# Nanobody substitutions against an Asp23/Gls24 family protein

The target is an Asp23/Gls24 family envelope stress response protein from an unclassified Arthrobacter.

Target sequence: MSKDQLALRVEEIITGVEGVAGLYPARSAILAGIARTLGADETLVDVDVSGSRLAVRARIAALTDTAAPRLVREVAAAIRAGLAREPDTSSLQVTVEITVCGFADTQFS

Starting nanobody, numbered sequentially along the chain: QVQLVESGGGLVQAGGSLRLSCAASGSIRRIFNMGWYRQAPGKQRELVAAIRGNGSTKYADSVKGRFTLSRDNAKNTVYLQMNSLKPEDTAVYYCNVFYEGEYWGQGTQVTVSS

Modelled complex:
């Protein structure tokens, strides 16, 4: 599984968690621009594989009235659980950094 | 920029059916969350149905078993099939989309007469 395929898989996991509205880009603008120029899929999650380590960084939007610290823990747990089920990543040491960068589903009053 | 085009609202008798659609257009590569909210006069807006990026769905308790949400990813369109409509379903229905930011439709009126 390629780095870009892993990032897309992680996007799918994150956006399935209750309380997550969506994603903001976590990859550098330079790397995202290079991927677009080469025709690769644009991915919002930053994934780095080094030896037996897999580092995941994501910037999420939370739904309103969601407790951000609890949401961060639930997202991190979902990522670890999903990657543990994948043959390519099940033996890797996974580190996860999740930042809540905004809130969405702003209600109209 | 994302534009949302809502359609399918109107006047219907109790027990009848309507199908709402919400098409997202513009420079869109991937939509994470799409859904329908409704607001009746003098009431707060409430979630009706939503679909997440992974395809999972959520429904308000008041509509479970009567409303069905579906998505056509090729057309970036979400549909709300509303069956067994009741006068209490009368409201303006709004489409909501997240694509690197949150977007709302203008709303479509659904009126259910007894």
């Amino acid at each position: 599984m390629s780095k870009d395929q892993l990032a897309l898989r992680v996007e799918e996991i994150i956006t399935g968690v209750e309380g997550v509205a969506g994603l903001y880009p976590a990859r550098s603008a330079i790397l995202a621009g290079i991927a677009r120029t080469l025709g690769a899929d644009e991915t919002l999650v930053d994934v780095d594989v080094s030896g037996s380590r897999l580092a995941v960084r994501a910037r999420i939007a939370a739904l309103t009235d969601t407790a951000a610290p609890r949401l961060v823990r639930e997202v991190a747990a979902a990522i670890r659980a999903g990657l543990a089920r994948e043959p390519d990543t099940s033996s890797l040491q996974v580190t996860v950094e999740i930042t809540v960068c905004g809130f969405a589903d702003t209600q109209f009053s | 920029q994302v534009q949302l085009v809502e359609s399918g609202g109107g006047l219907v008798q109790a027990g009848g059916s309507l199908r709402l659609s919400c098409a997202a257009s513009g420079s869109i590569r991937r939509i994470f969350n799409m859904g329908w909210y409704r607001q009746a006069p003098g009431k707060q807006r409430e979630l009706v149905a939503a679909i997440r990026g992974n395809g999972s769905t959520k429904y308000a308790d008041s509509v479970k078993g009567r409303f069905t949400l579906s998505r056509d990813n090729a057309k970036n369109t979400v549909y709300l099939q509303m069956n067994s409509l009741k006068p209490e379903d009368t409201a303006v229905y709004y489409c909501n989309v997240f694509y690197e930011g949150e977007y709302w439709g203008q709303g479509t009126q659904v009126t259910v007469s007894s």

Nothing here is tested at the bench, so every structure and every effect on binding is a model's prediction.

## 1. Asparagine 33 to tyrosine

The calculation disfavors asparagine 33 to tyrosine, in CDR1. The binder's Asn33 hydrogen-bonds to the backbone of target Val20 and Ala21 and rests against Ala21. The variant has no reliable pose, perhaps because a rigid ring cannot reproduce the small amide's close approach.

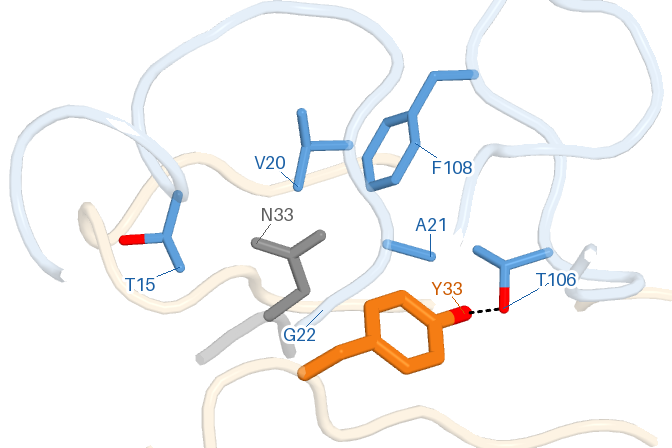
Asparagine 33 to tyrosine near target Val20 and Ala21, with the old side chain gray, the new one orange and target residues blue. Dashes in these pictures mark polar contacts in a single prediction; the text follows the consensus of the predictions, so the two can differ.

## 2. Glutamate 102 to valine

Glutamate 102 to valine, in CDR3, is disfavored. The binder's Glu102 lies against target Ala104 and Asp105, hydrogen-bonding to the Asp105 backbone and to Thr106. With valine, the model cannot place the binder confidently. Those hydrogen bonds probably outweigh any repulsion between glutamate and Asp105.

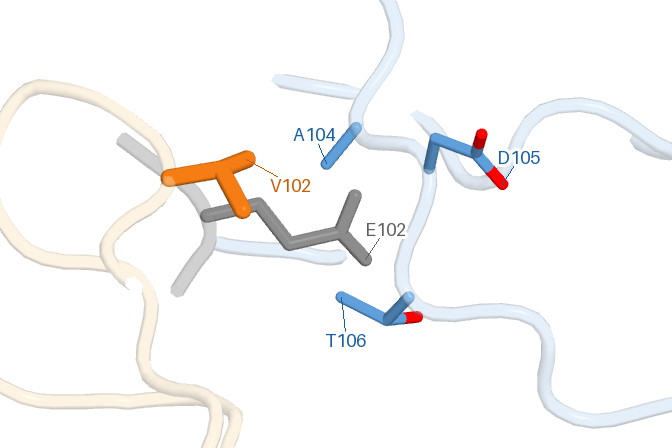
Glutamate 102 to valine beside target Ala104, Asp105 and Thr106.

## 3. Phenylalanine 32 to leucine

The calculation is about indifferent to phenylalanine 32 to leucine, and the parent, the best design so far, stays. In CDR1, Phe32 covers target Thr15, Gly22, Leu23 and Leu44, while leucine reaches only Thr15. Binder Asn33 also loses its packing on Ala21, and Glu102 a hydrogen bond to Thr106. The contacts do not explain why these losses cost so little.

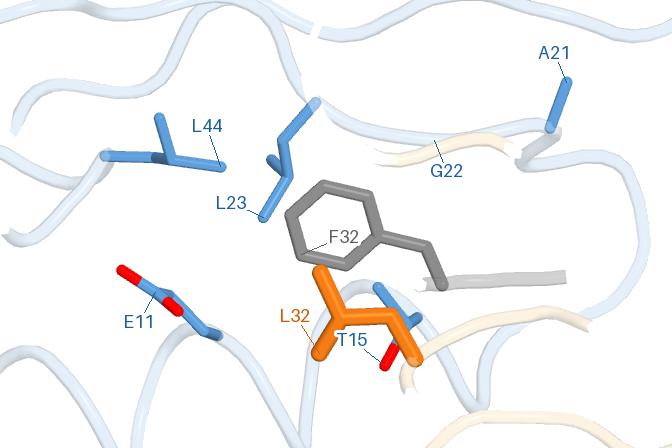
Phenylalanine 32 to leucine among target Thr15, Gly22, Leu23 and Leu44.

## 4. Phenylalanine 98 to valine

Changing phenylalanine 98 to valine is disfavored. This CDR3 ring lies across target Ala21, Gly22, Tyr24, Ala61 and Ala104, a surface of mostly small residues. Valine is also hydrophobic but is probably too short to span it, and no dependable pose emerges.

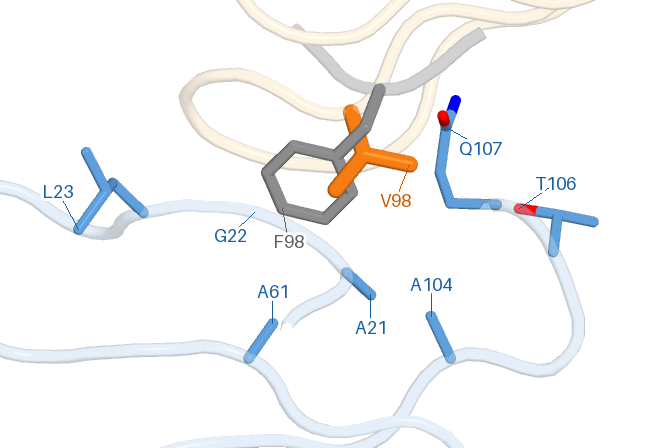
Phenylalanine 98 to valine near target Ala21, Gly22, Ala61 and Ala104.

## 5. Asparagine 33 to arginine

Asparagine 33 to arginine is disfavored by the calculation. The binder's placement becomes uncertain. Arginine can donate hydrogen bonds, but its broad, flat tip may not fit where the amide meets the backbone of target Val20 and Ala21.

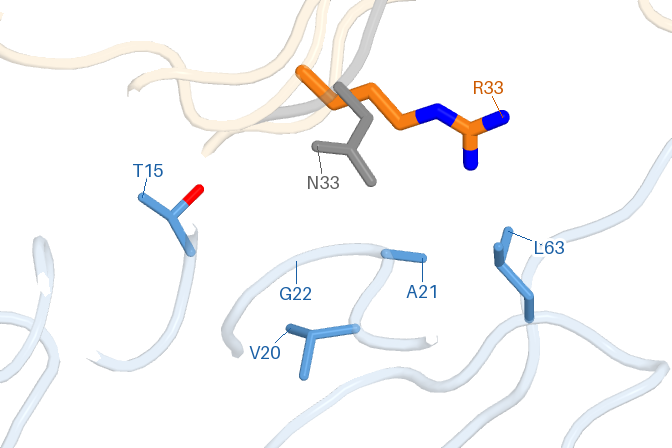
Asparagine 33 to arginine near target Val20, Ala21 and Gly22.

## 6. Arginine 30 to tryptophan

The calculation disfavors arginine 30 to tryptophan. From CDR1, Arg30 forms a salt bridge with target Glu11 and a hydrogen bond to the Glu42 backbone. Tryptophan yields no trustworthy pose, which suggests that this acidic patch needs positive charge more than bulk.

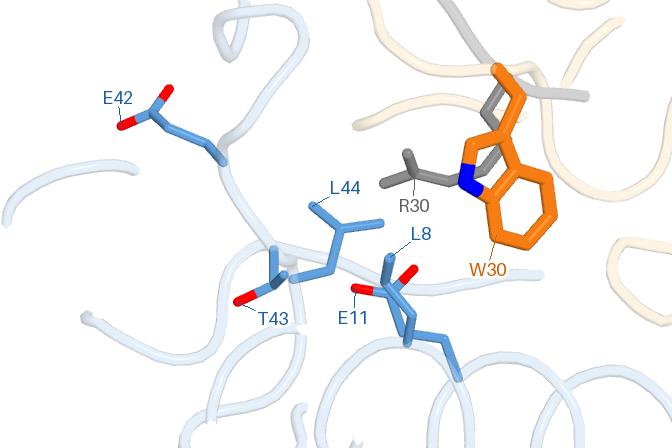
Arginine 30 to tryptophan near target Glu11 and Glu42.

## 7. Phenylalanine 98 to glutamate

Phenylalanine 98 to glutamate is disfavored, and the model settles on no clear pose. The ring's packing around target Ala21, Gly22 and Ala61 would give way to a charge on a largely nonpolar surface, where shedding water is likely to be costly.

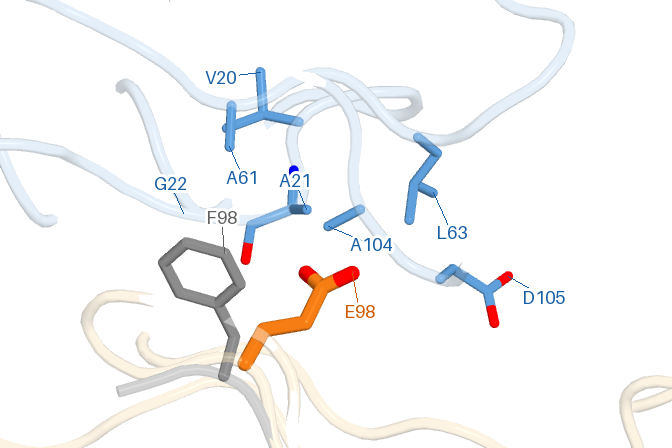
Phenylalanine 98 to glutamate, overlaid on the parent's pose, near target Ala21, Gly22 and Ala61.

## 8. Asparagine 33 to lysine

Asparagine 33 to lysine is strongly favored, and the variant becomes the parent. The pose shifts, and Lys33 hydrogen-bonds to target Thr106 instead of the Val20 and Ala21 backbone. In CDR2, Arg52 gains a salt bridge and Asn54 a hydrogen bond, both with target Glu12, while Ser56 meets Phe108. Binder Asn54 leaves Gly16, and Phe98 leaves Ala21.

The benefit seems to come from the whole rearrangement. Lysine's slim, flexible chain may permit a fit that the bulkier ends of tyrosine and arginine do not.

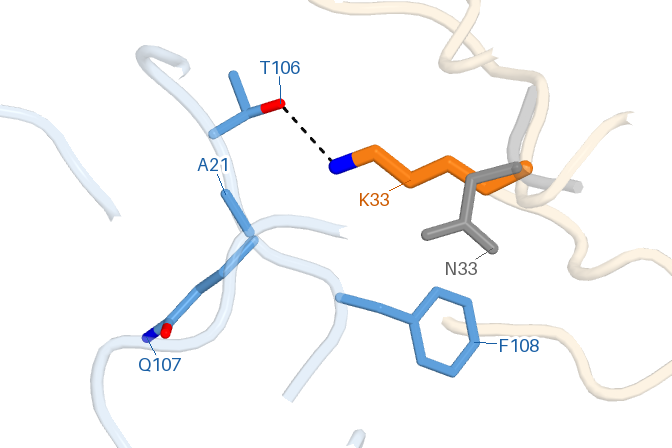
Asparagine 33 to lysine, with the old binder overlaid on the new pose, near target Ala21, Thr106 and Phe108.

## 9. Arginine 52 to asparagine

The calculation strongly disfavors arginine 52 to asparagine. The binder's Arg52 pairs with Glu12 on a target helix and packs against Thr15 and Phe108. Asparagine gives no reliable pose, probably because it lacks both the charge and the reach.

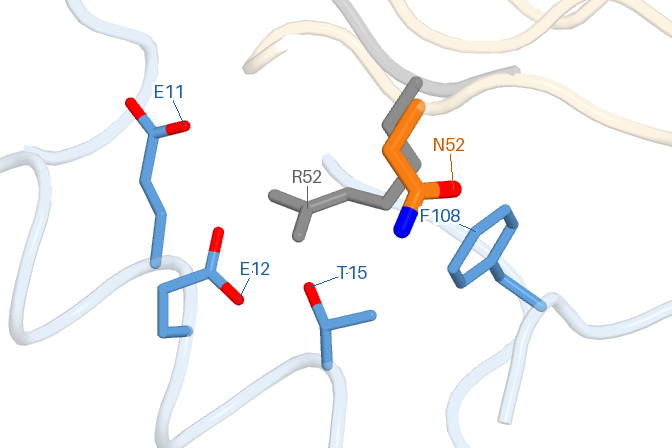
Arginine 52 to asparagine, overlaid on the parent's pose, near target Glu12, Thr15 and Phe108.

## 10. Asparagine 54 to leucine

Asparagine 54 to leucine is strongly disfavored. The binder trades its hydrogen bond to target Glu12 for contact with Leu8, the pose moves, and Ser56 comes off target Phe108. Leucine is close to asparagine in size, so the missing polar group is a likely cause.

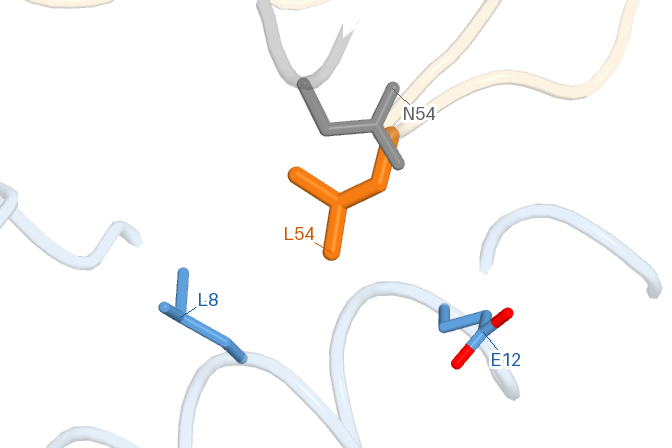
Asparagine 54 to leucine beside target Leu8 and Glu12.

## 11. Phenylalanine 32 to tyrosine

The calculation favors phenylalanine 32 to tyrosine, making this variant the parent. The ring still covers target Thr15, Gly22, Leu23 and Leu44, and the residue now hydrogen-bonds to Thr15. Elsewhere, binder Arg29 gains a salt bridge with target Glu42, and Lys33 settles against Gln107 and Phe108. The added hydroxyl appears to satisfy a polar partner without sacrificing any packing.

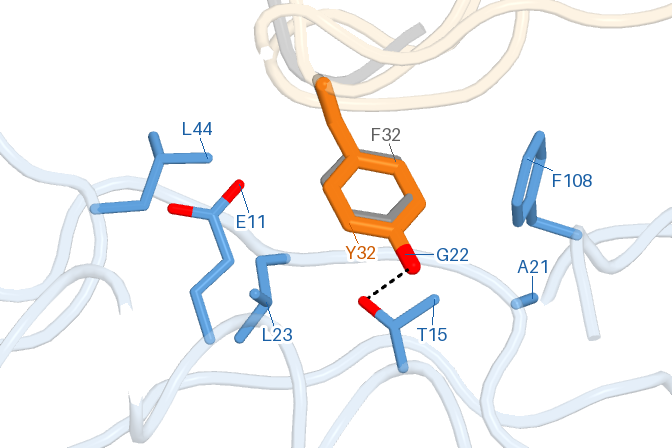
Phenylalanine 32 to tyrosine among target Thr15, Gly22, Leu23 and Leu44.

## 12. Lysine 58 to asparagine

Lysine 58 to asparagine, in CDR2, is strongly disfavored. The binder's Lys58 runs along Phe108 and Ser109 at the end of the target chain and hydrogen-bonds to their backbone. The variant cannot be placed with confidence, and asparagine is probably too short to do the same job.

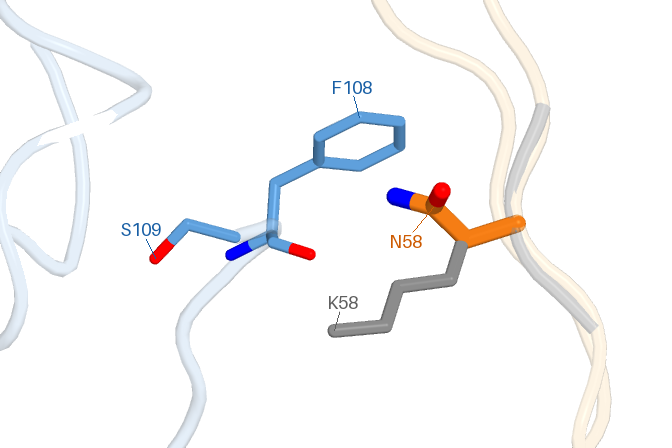
Lysine 58 to asparagine, overlaid on the parent's pose, beside target Phe108 and Ser109.

## 13. Asparagine 54 to glycine

Replacing asparagine 54 with glycine is strongly disfavored. The hydrogen bond to target Glu12 disappears, leaving no lasting contact at this position. Binder Arg52 loses a salt bridge with Glu11, Arg29 its packing on Glu42, and Lys33 its packing on Gln107. New contacts from binder Arg30 to Glu42 and Arg52 to Thr15 do not compensate. Together with the leucine result, this suggests that the bond to Glu12 steadies the interface.

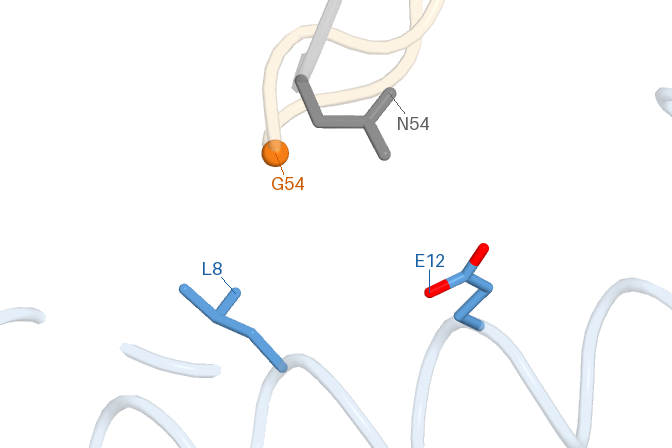
Asparagine 54 to glycine beside target Leu8 and Glu12.

## 14. Tyrosine 32 to alanine

The calculation strongly disfavors tyrosine 32 to alanine, finding no dependable pose. A methyl group can neither hydrogen-bond to target Thr15 nor cover Gly22, Leu23 and Leu44. Since leucine is tolerated in the starting design, the site seems to need hydrophobic bulk, though not strictly a ring.

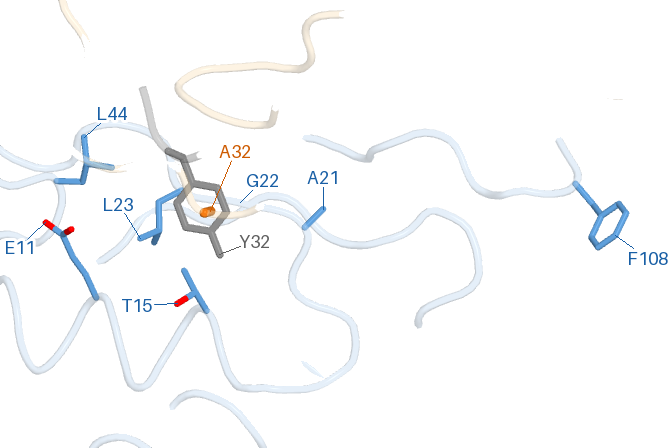
Tyrosine 32 to alanine among target Thr15, Gly22, Leu23 and Leu44.

## 15. Alanine 50 to aspartate

Alanine 50 to aspartate is strongly disfavored. This small CDR2 residue sits against target Phe108. Aspartate leaves the pose uncertain, plausibly because it pushes a larger, charged group against the aromatic ring.

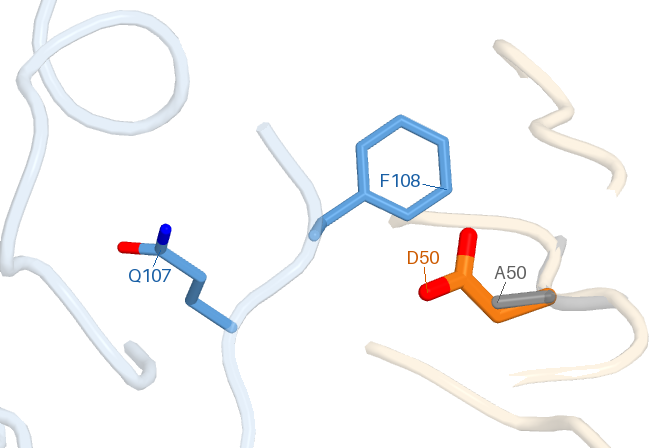
Alanine 50 to aspartate, overlaid on the parent's pose, beside target Gln107 and Phe108.

## 16. Lysine 33 to serine

Lysine 33 to serine is strongly disfavored by the calculation. The binder's Lys33 hydrogen-bonds to target Thr106 and lies along Gln107 and Phe108. Serine, which gives no clear pose, probably cannot reach that far. Across the variants at this position, length and slimness both appear to matter.

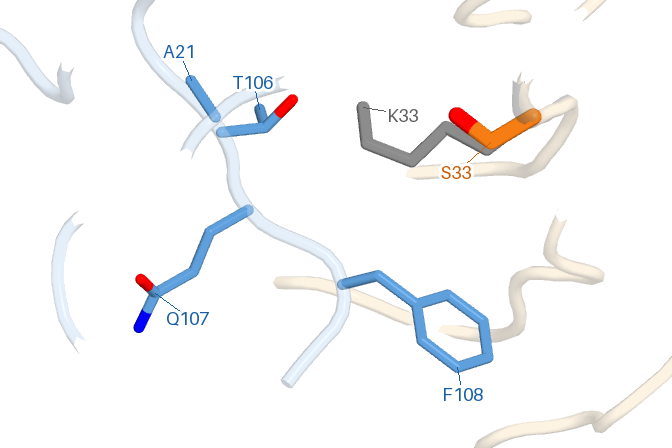
Lysine 33 to serine, overlaid on the parent's pose, near target Thr106, Gln107 and Phe108.

## 17. Threonine 57 to glutamate

The calculation strongly disfavors threonine 57 to glutamate, and no reliable placement emerges. In CDR2, Thr57 only grazes target Phe108, so its contacts do not account for so large an effect.

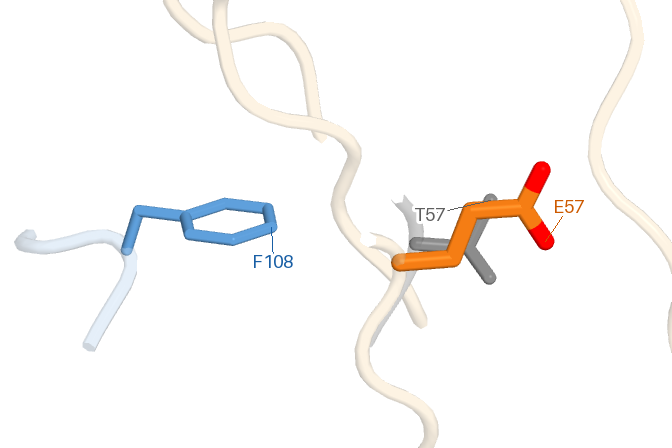
Threonine 57 to glutamate, overlaid on the parent's pose, near target Phe108.

## 18. Phenylalanine 98 to alanine

Phenylalanine 98 to alanine is strongly disfavored. In the parent, the ring spans target Ala21, Gly22, Leu23, Tyr24, Ala61 and Ala104. Like valine and glutamate, alanine leaves the binder without a settled pose, pointing to a need for a broad nonpolar face.

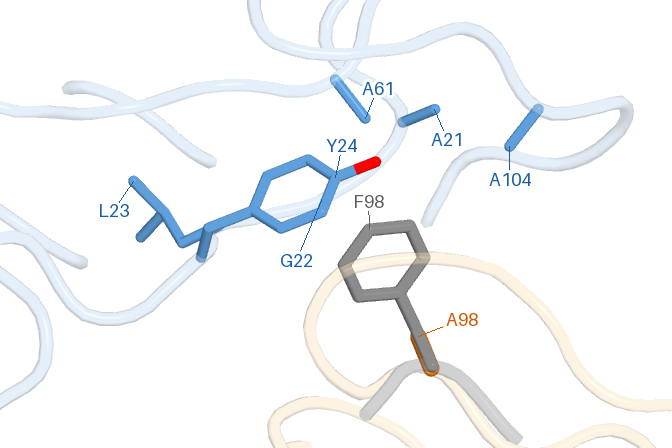
Phenylalanine 98 to alanine, overlaid on the parent's pose, near target Ala21, Gly22, Tyr24 and Ala61.

## The resulting design

The best design carries asparagine 33 to lysine and phenylalanine 32 to tyrosine. The calculation strongly favors it over the start and predicts its interface with confidence.

Final sequence: QVQLVESGGGLVQAGGSLRLSCAASGSIRRIYKMGWYRQAPGKQRELVAAIRGNGSTKYADSVKGRFTLSRDNAKNTVYLQMNSLKPEDTAVYYCNVFYEGEYWGQGTQVTVSS

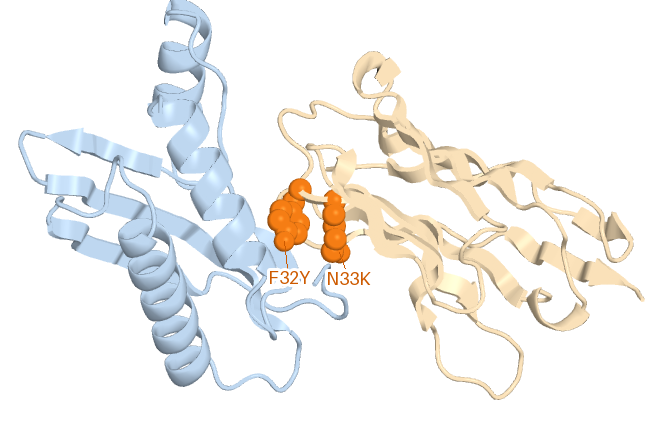
The whole final complex, with the target pale blue, the binder pale orange and the side chains that differ from the start as orange spheres.

## What this target wants

The predictions favor large hydrophobic side chains over the target strand around Gly22 and Leu23: phenylalanine at binder position 98, and tyrosine at 32, where it also hydrogen-bonds to Thr15. They favor positive or polar partners for the target's glutamates, with binder Arg30 facing Glu11, Arg52 facing Glu11 and Glu12, and Asn54 facing Glu12. Binder Arg29, never varied, pairs with Glu42.

Along the target's tail, from Ala104 to Ser109, they favor long lysines at binder positions 33 and 58, a small alanine at 50 and a hydrogen-bonding glutamate at 102. Framework residues contribute here too, though none is varied: binder Arg45 pairs with Asp105, while Tyr37 and Trp104 rest on Thr106.

The predictions argue against stripping the bulk from binder positions 32 and 98, shortening 33, 52 or 58, and placing tyrosine or arginine at 33. They also disfavor removing the polar groups at 30, 54 or 102 and adding negative charge at 50, 57 or 98.